Side-chain replacements in a minibinder against a 4'-phosphopantetheinyl transferase domain

The target, a 4'-phosphopantetheinyl transferase domain-containing protein from a hydrothermal vent metagenome, had the sequence: MIQGLGIAVVDLPRFREVMDRRGERFLGRIFTKGEIEYCLTQRRPADHFGARYCAKLSYMKARGVFVPFKKIEVVRDAVGRPALKVLGYDETEVSVTMSHDGDIALAETLIITE

The starting design, an 89-residue minibinder, had the sequence: NSFFAAMSEAEFKRVLADKTFKDLVQFPKLAAKEDDDAGDPEKRAKDRKALRKVAKKLVKDLKKDIAKGGMTKEQVLVLRATEKVAKAL

In silico complex, binder last:
Amino acid sequence: MIQGLGIAVVDLPRFREVMDRRGERFLGRIFTKGEIEYCLTQRRPADHFGARYCAKLSYMKARGVFVPFKKIEVVRDAVGRPALKVLGYDETEVSVTMSHDGDIALAETLIITE
Amino acid sequence: NSFFAAMSEAEFKRVLADKTFKDLVQFPKLAAKEDDDAGDPEKRAKDRKALRKVAKKLVKDLKKDIAKGGMTKEQVLVLRATEKVAKAL
Repeated sequence: MIQGLGIAVVDLPRFREVMDRRGERFLGRIFTKGEIEYCLTQRRPADHFGARYCAKLSYMKARGVFVPFKKIEVVRDAVGRPALKVLGYDETEVSVTMSHDGDIALAETLIITE
Repeated sequence: NSFFAAMSEAEFKRVLADKTFKDLVQFPKLAAKEDDDAGDPEKRAKDRKALRKVAKKLVKDLKKDIAKGGMTKEQVLVLRATEKVAKAL
């Protein structure tokens, strides 16, 4: 049974401009060390950062509450798919998808219970 | 905030037809099922076919609902982006 759904989008060029202007301090306020290390190894780091920002927003919308960004970590599972690790929340089946198409990142979060 | 937009379930239910919302929920469920079946090519192929069918319905229904109006600019942005992702399948 669905307990919540959230969808978020991010304008990647605008996100990149903010990243470039605000620098490491901006990234450190939103992303964990693990996320920063992963994204900086990618060919287009801003796209990966923007997608993760998007995933965190979609989770907050699915949950219906604000959660501090750094308490939500986008990780990869055993087959390399995105998953969310959220501090302070008990086991709830959470499904996240992330995608992008040139200028737009999109993320969907479903919270499902049996 | 000018670089992002987001919608919750309640917002979707308020602006989408019931069948559009149903397809919107089904779309990510089928995507997850396809990923869960990655080790079984026949099951994955069936999942992909079902996903593409729902994606086509979702695109059609989103276009119709957006055209009816009654949405904020932010809501239209989210739905147009969802439509674009579904079209890519």

All structures and outcomes here were computed, and none was measured in an experiment.

The site centred on a target strand bearing Leu5, Ile7 and Val9. The binder's short strand paired with it through backbone hydrogen bonds, while binder helices covered its hydrophobic side chains and reached target Leu106 and Leu110. Binder Phe3 and Phe4 lay against neighbouring target helices. Each mutant was made from the incumbent, the best design so far, and compared with it.

Swapped into the starting design, Ala6Glu/Met7Gln/Phe12Ile sharply impaired predicted binding. Binder Ala6 had fitted against target Ala8 and Lys61, the Met7 backbone had paired with target Ile7, and Phe12 had covered target Leu5 and Ile7. The mutant had no reliable pose. Glutamate may have crowded the space alanine occupied, but any of the replacements could have been responsible.

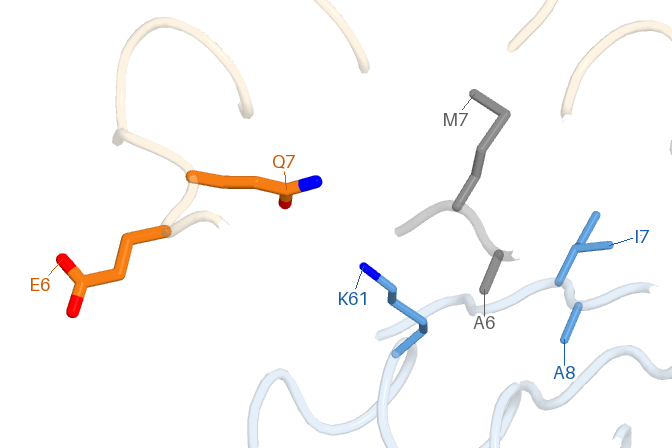
Met7Gln and Ala6Glu are overlaid on the incumbent's pose, with old side chains gray, new ones orange, and target Ile7, Ala8 and Lys61 blue. Only one of the repeated predictions is pictured each time, with dashes for its possible hydrogen bonds; the description keeps to bonds found in a majority of the models.

With Ala5Val/Leu24Phe/Val78Ile in place, predicted binding fell. Binder Ala5 had made a backbone hydrogen bond with target Val9, Leu24 had touched target Leu5 and Ile7, and Val78 had also met that isoleucine. Every replacement added bulk, perhaps too much, though the mutant could not be placed well enough to tell.

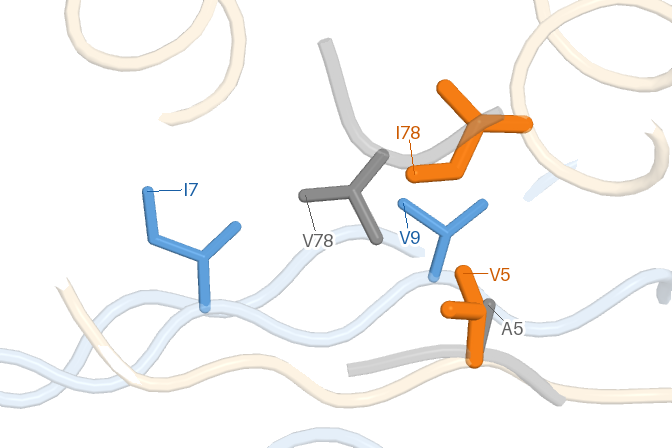
Ala5Val and Val78Ile are shown with target Ile7 and Val9.

As long as Phe3Ser was included, the binder was predicted to underperform the incumbent. The ring of binder Phe3, in a loop, had nestled among target Arg14, Phe15, Val18 and Tyr53, while its backbone bonded to target Asp11. No dependable pose remained, plausibly because a small, polar serine could not fill this largely hydrophobic pocket.

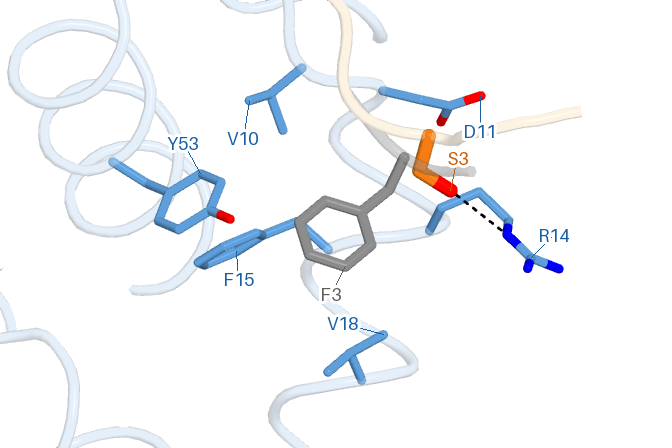
Phe3Ser is shown with target Asp11, Arg14, Phe15, Val18 and Tyr53.

Introducing Ala5Val/Met7Gln/Glu11Tyr weakened modelled binding. The first two replacements altered the pairing strand, and the third removed the charge behind a salt bridge from the binder's first helix to target Lys61. The pose became uncertain, and their effects could not be separated.

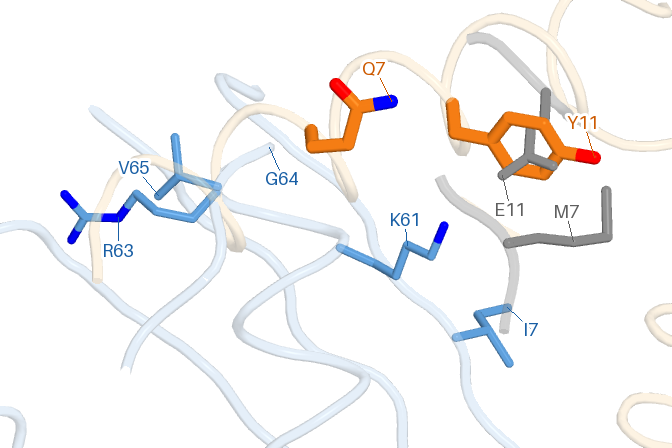
Met7Gln and Glu11Tyr are overlaid on the incumbent's pose near target Ile7 and Lys61.

With Phe4His in place, computed binding dropped. Binder Phe4, on the strand, had rested against target Tyr53 and Leu57. Histidine kept a ring, but a smaller and more polar one that probably suited these neighbours less well. No trustworthy pose emerged.

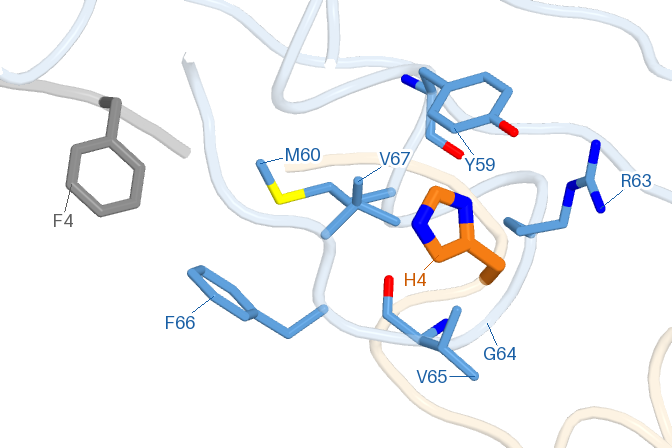
Phe4His is overlaid on the incumbent's pose, with target Tyr59, Met60 and Phe66 drawn.

Carrying Phe4Tyr/Phe12Lys/Thr82Phe, the binder was expected to trail the incumbent. This mutant added a hydroxyl to the ring beside target Leu57, put a charge where binder Phe12 had covered hydrophobic residues, and enlarged a threonine that had only grazed target Ile7, Leu106 and Glu108. Burying lysine would be costly, but without a settled pose that explanation remained a guess.

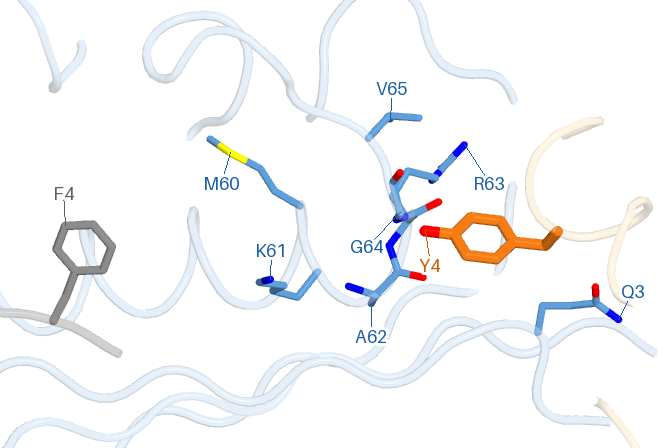
Phe4Tyr is overlaid on the incumbent's pose, with target Met60, Lys61 and Val65 drawn.

Swapped in alone, Thr82Ile impaired predicted binding. Isoleucine at this position in the binder's fourth helix might have offered more hydrophobic surface to target Ile7 and Leu106. The mutant had no credible pose, however, and the old contacts did not explain the loss.

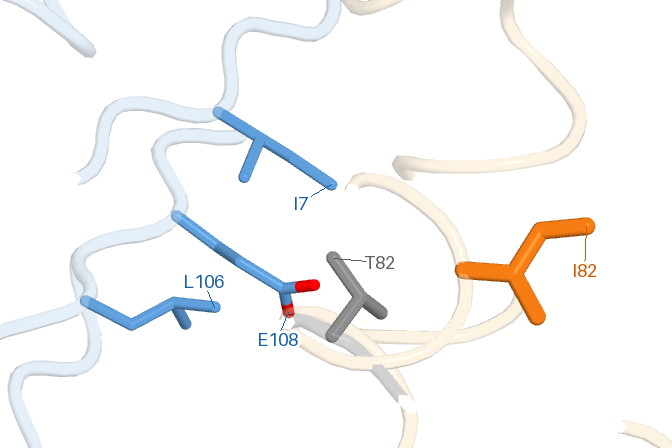
Thr82Ile is overlaid on the incumbent's pose beside target Ile7, Leu106 and Glu108.

With Phe3Tyr in place, modelled binding declined. The only addition was a hydroxyl on the ring lying against target Phe15, Val18 and Tyr53, yet the pose became unreliable. Taken with the serine result, this suggested a pocket sensitive to both size and polarity.

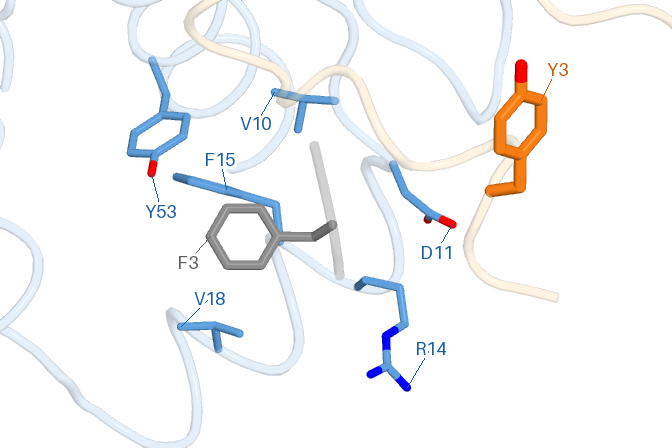
Phe3Tyr is overlaid on the incumbent's pose among target Arg14, Phe15, Val18 and Tyr53.

As long as Phe3Ile/Phe12Trp/Val85Leu was included, the binder was predicted to lag behind the incumbent. The replacements put a branched side chain in the Phe3 pocket, a larger ring over target Leu5 and Ile7, and a longer side chain against target Leu106. All remained hydrophobic, so shape may have been the difficulty, though no firm pose was available to check.

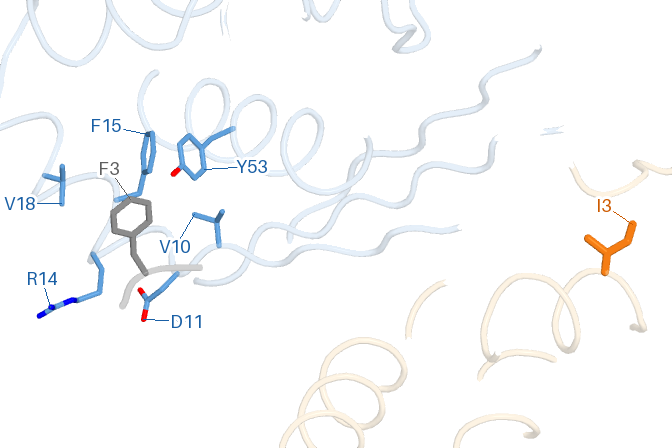
Phe3Ile is overlaid on the incumbent's pose among target Arg14, Phe15, Val18 and Tyr53.

Swapped into the incumbent, Pro28Val/Thr82Ile/Leu89Gln greatly boosted predicted binding. In the binder's second helix, Pro28 had touched target Leu110, whereas valine reached target Leu5 and Glu108 as well. Binder Ile82 settled against target Ile7 as Val78 lost that contact, and the backbone of binder Asp36 gained a hydrogen bond to target Arg81. Position 89 had no lasting target contact before or after.

Removing proline restores a backbone hydrogen-bond donor and may have steadied the helix. Since Thr82Ile alone had lowered predicted binding, the gain apparently needed at least one of its companions, but neither was tested separately. All three replacements were carried forward in the new incumbent.

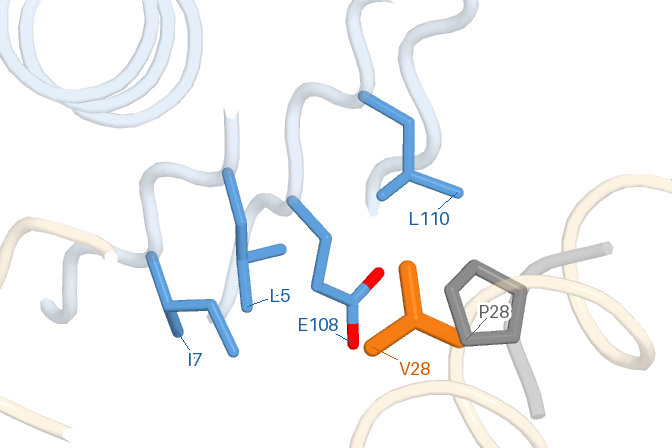
Pro28Val is shown with target Leu5, Ile7, Glu108 and Leu110.

With Phe21Asn/Val25Leu/Asp36Glu in place, computed binding fell steeply. In the binder's second helix, Phe21 had brushed target Leu5, Val25 had met target Ile2, and Asp36 had formed a salt bridge and backbone hydrogen bond with target Arg81. The mutant had no convincing pose. Phe21 may have supported the binder's own fold, but this was not isolated.

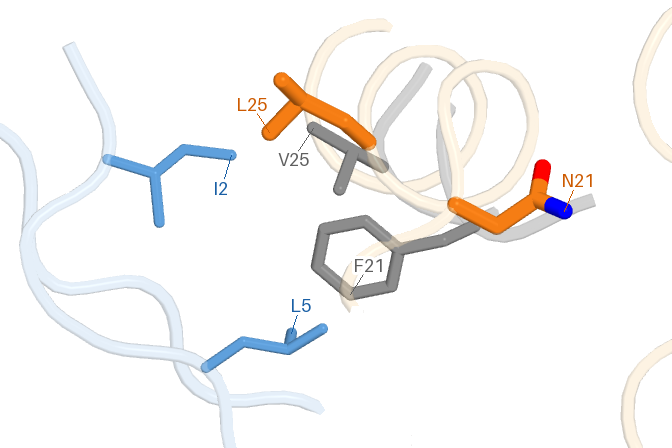
Val25Leu and Phe21Asn are overlaid on the incumbent's pose beside target Ile2 and Leu5.

Carrying Phe4Met/Ala5Ile/Glu11Gln, the binder was expected to fall far short of the incumbent. Binder Met4 kept target Leu57 but exchanged target Tyr53 for Val10. Binder Ile5 preserved the strand pairing, and Val78 gained contact with target Val9. Neutral Gln11 only skimmed target Lys61, so the lost salt bridge and aromatic contact were both plausible causes.

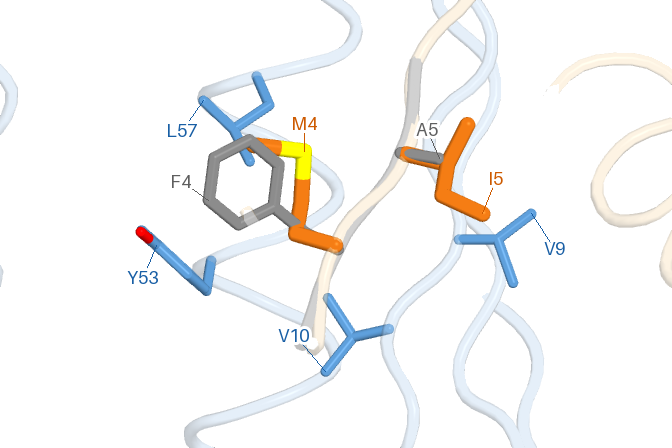
Phe4Met and Ala5Ile are shown with target Val9, Val10, Tyr53 and Leu57.

Introducing Phe12Gly severely weakened modelled binding. Phenylalanine had covered target Leu5 and Ile7, whereas glycine made no persistent contact. Removing the side chain probably left a hydrophobic gap, and glycine's flexibility may also have loosened the binder's first helix.

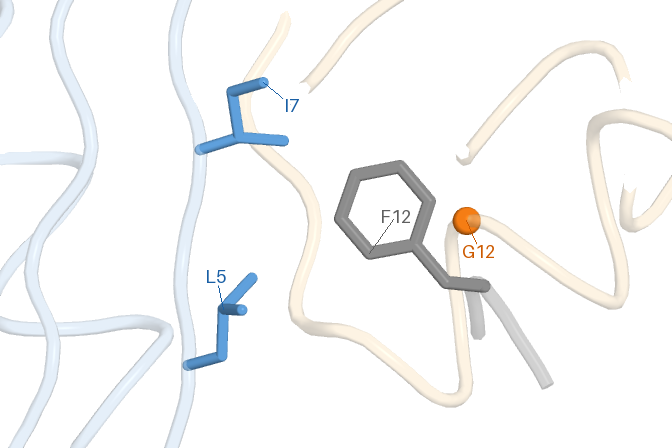
Phe12Gly is shown with target Leu5 and Ile7.

With Ala5Arg/Glu9Leu/Phe27Ile in place, predicted binding dropped a long way. Binder Ala5 had paired with target Val9, Glu9 had bonded to the target Leu5 backbone through both its backbone and side chain, and Phe27 had lightly touched target Glu108. Leucine could not make that side-chain bond, and arginine brought bulk and charge to the strand. The uncertain pose left the cause unresolved.

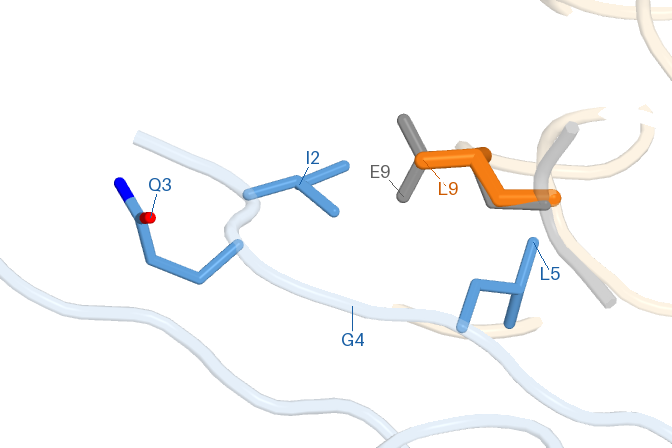
Glu9Leu is shown with target Ile2, Gln3, Gly4 and Leu5.

As long as Ala31Lys was included, the binder was predicted to outbind the incumbent. Alanine, in the second helix, had scarcely reached target Thr97. Lysine lay along target Thr97 and Glu108, hydrogen-bonded to target Ser99 and formed a salt bridge with the glutamate. Binder Ile82 also gained contact with target Leu106. A long, positive side chain appeared to suit this polar, acidic patch, and the mutant became the incumbent.

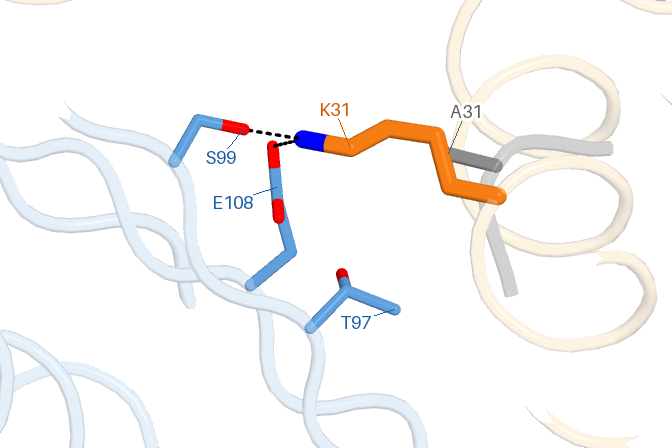
Ala31Lys is shown with target Thr97, Ser99 and Glu108.

Swapped into this incumbent, Met7Ile/Phe12Met/Leu24Phe greatly impaired predicted binding. Binder Ile7 added side-chain contact with target Ile7, which binder Met12 and Phe24 still touched, and binder Ala81 gained target Ile104. However, position 12 lost target Leu5, Val25 lost target Ile2, and Lys31 lay less closely against target Glu108. Repacking around one residue may have disturbed the wider fit.

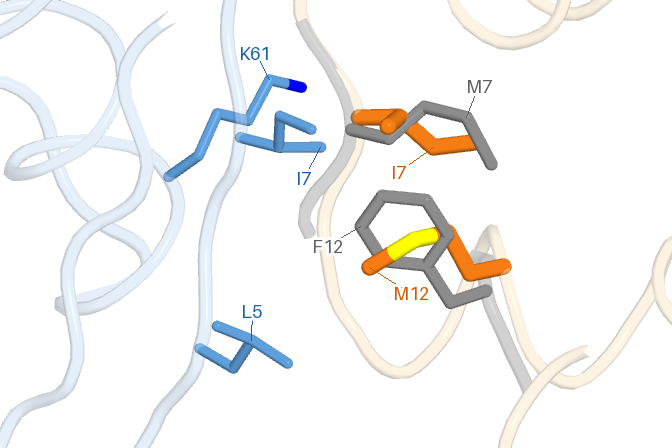
Met7Ile and Phe12Met are shown with target Leu5, Ile7 and Lys61.

With Ala6Ser/Phe12Leu/Ala17Ser in place, computed binding stayed about level. Binder Ser6 was small enough to remain against target Ala8 and Lys61, and Leu12 covered both target Leu5 and Ile7. Loop position 17 still had no steady partner. An aromatic ring therefore seemed dispensable at position 12 in this combination. The incumbent was retained.

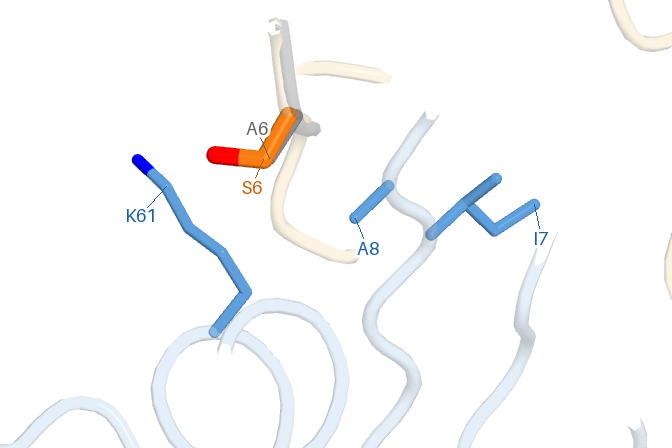
Ala6Ser is shown with target Ile7, Ala8 and Lys61.

Carrying Ser2Glu/Glu9Tyr/Lys31Arg, the binder was expected to track the incumbent closely. Binder position 2 lost a faint contact with target Arg14. Tyr9 gave up the side-chain hydrogen bond but kept its backbone bond and packing with target Leu5, and added target Ile2. Arg31 retained the hydrogen bond and salt bridge, though its packing against target Glu108 was lost, as was that of binder Ile82 against target Leu106. Gains and losses may have balanced, and nothing was carried forward.

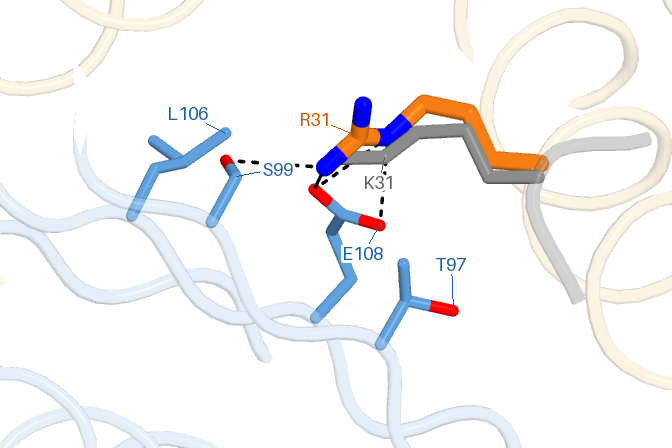
Lys31Arg is shown with target Thr97, Ser99, Leu106 and Glu108.

Swapped into the incumbent, Leu77Met did not appreciably alter predicted binding. Methionine, in the fourth helix, made fuller contact with target Val9 than leucine had, while binder Glu9 lost its side-chain bond to target Leu5. The extra contact brought no evident net benefit, and the incumbent stood.

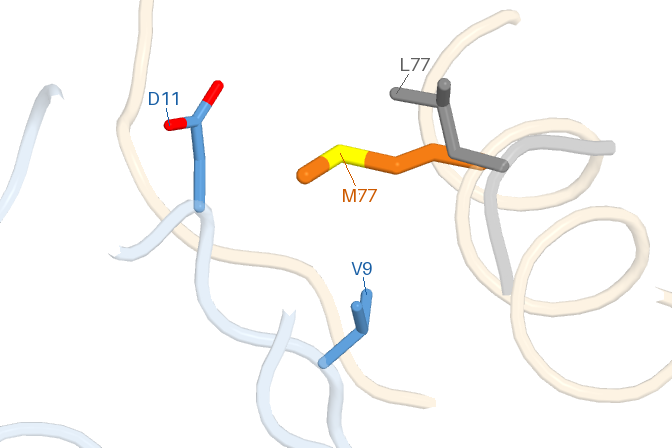
Leu77Met is shown with target Val9 and Asp11.

The best design overall carried Pro28Val/Ala31Lys/Thr82Ile/Leu89Gln. It had a confidently modelled interface and was predicted to bind far better than the starting design.

Its sequence was: NSFFAAMSEAEFKRVLADKTFKDLVQFVKLKAKEDDDAGDPEKRAKDRKALRKVAKKLVKDLKKDIAKGGMTKEQVLVLRAIEKVAKAQ

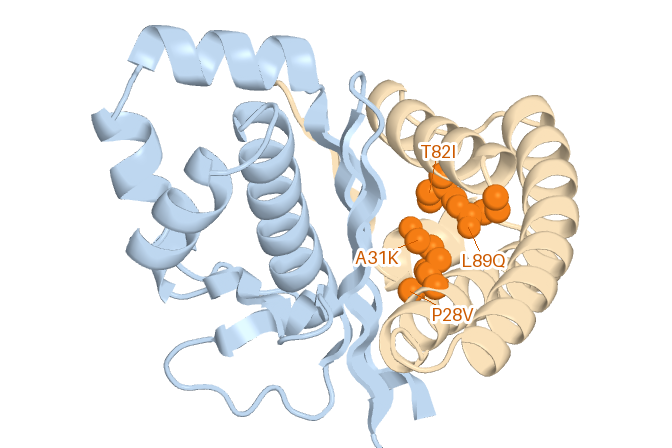
The final complex is shown with the target pale blue, the binder pale orange, and side chains differing from the start as orange spheres.

Against this target, the predictions favored backbone pairing from binder positions 3, 5, 7 and 9 to target Asp11, Val9, Ile7 and Leu5. They favored phenylalanine at position 3 in the helical pocket and at position 4 against target Tyr53 and Leu57, with a small residue at position 6. Position 12 called for a hydrophobic side chain spanning target Leu5 and Ile7, as phenylalanine and leucine did. Binder Val28 and Ile82, favored only in combination, extended this cover to target Leu110 and Leu106.

At the polar margins, the predictions favored lysine, or possibly arginine, at position 31 facing target Ser99 and Glu108. The best design also kept salt bridges from binder Glu11 to target Lys61 and from binder Lys84 to target Asp101 and Asp103. The clearest things to avoid were serine or tyrosine at position 3, histidine at position 4, glycine at position 12, and Thr82Ile alone in the starting design. Larger residues at position 5 were also disfavored, although they were only ever tried alongside other replacements.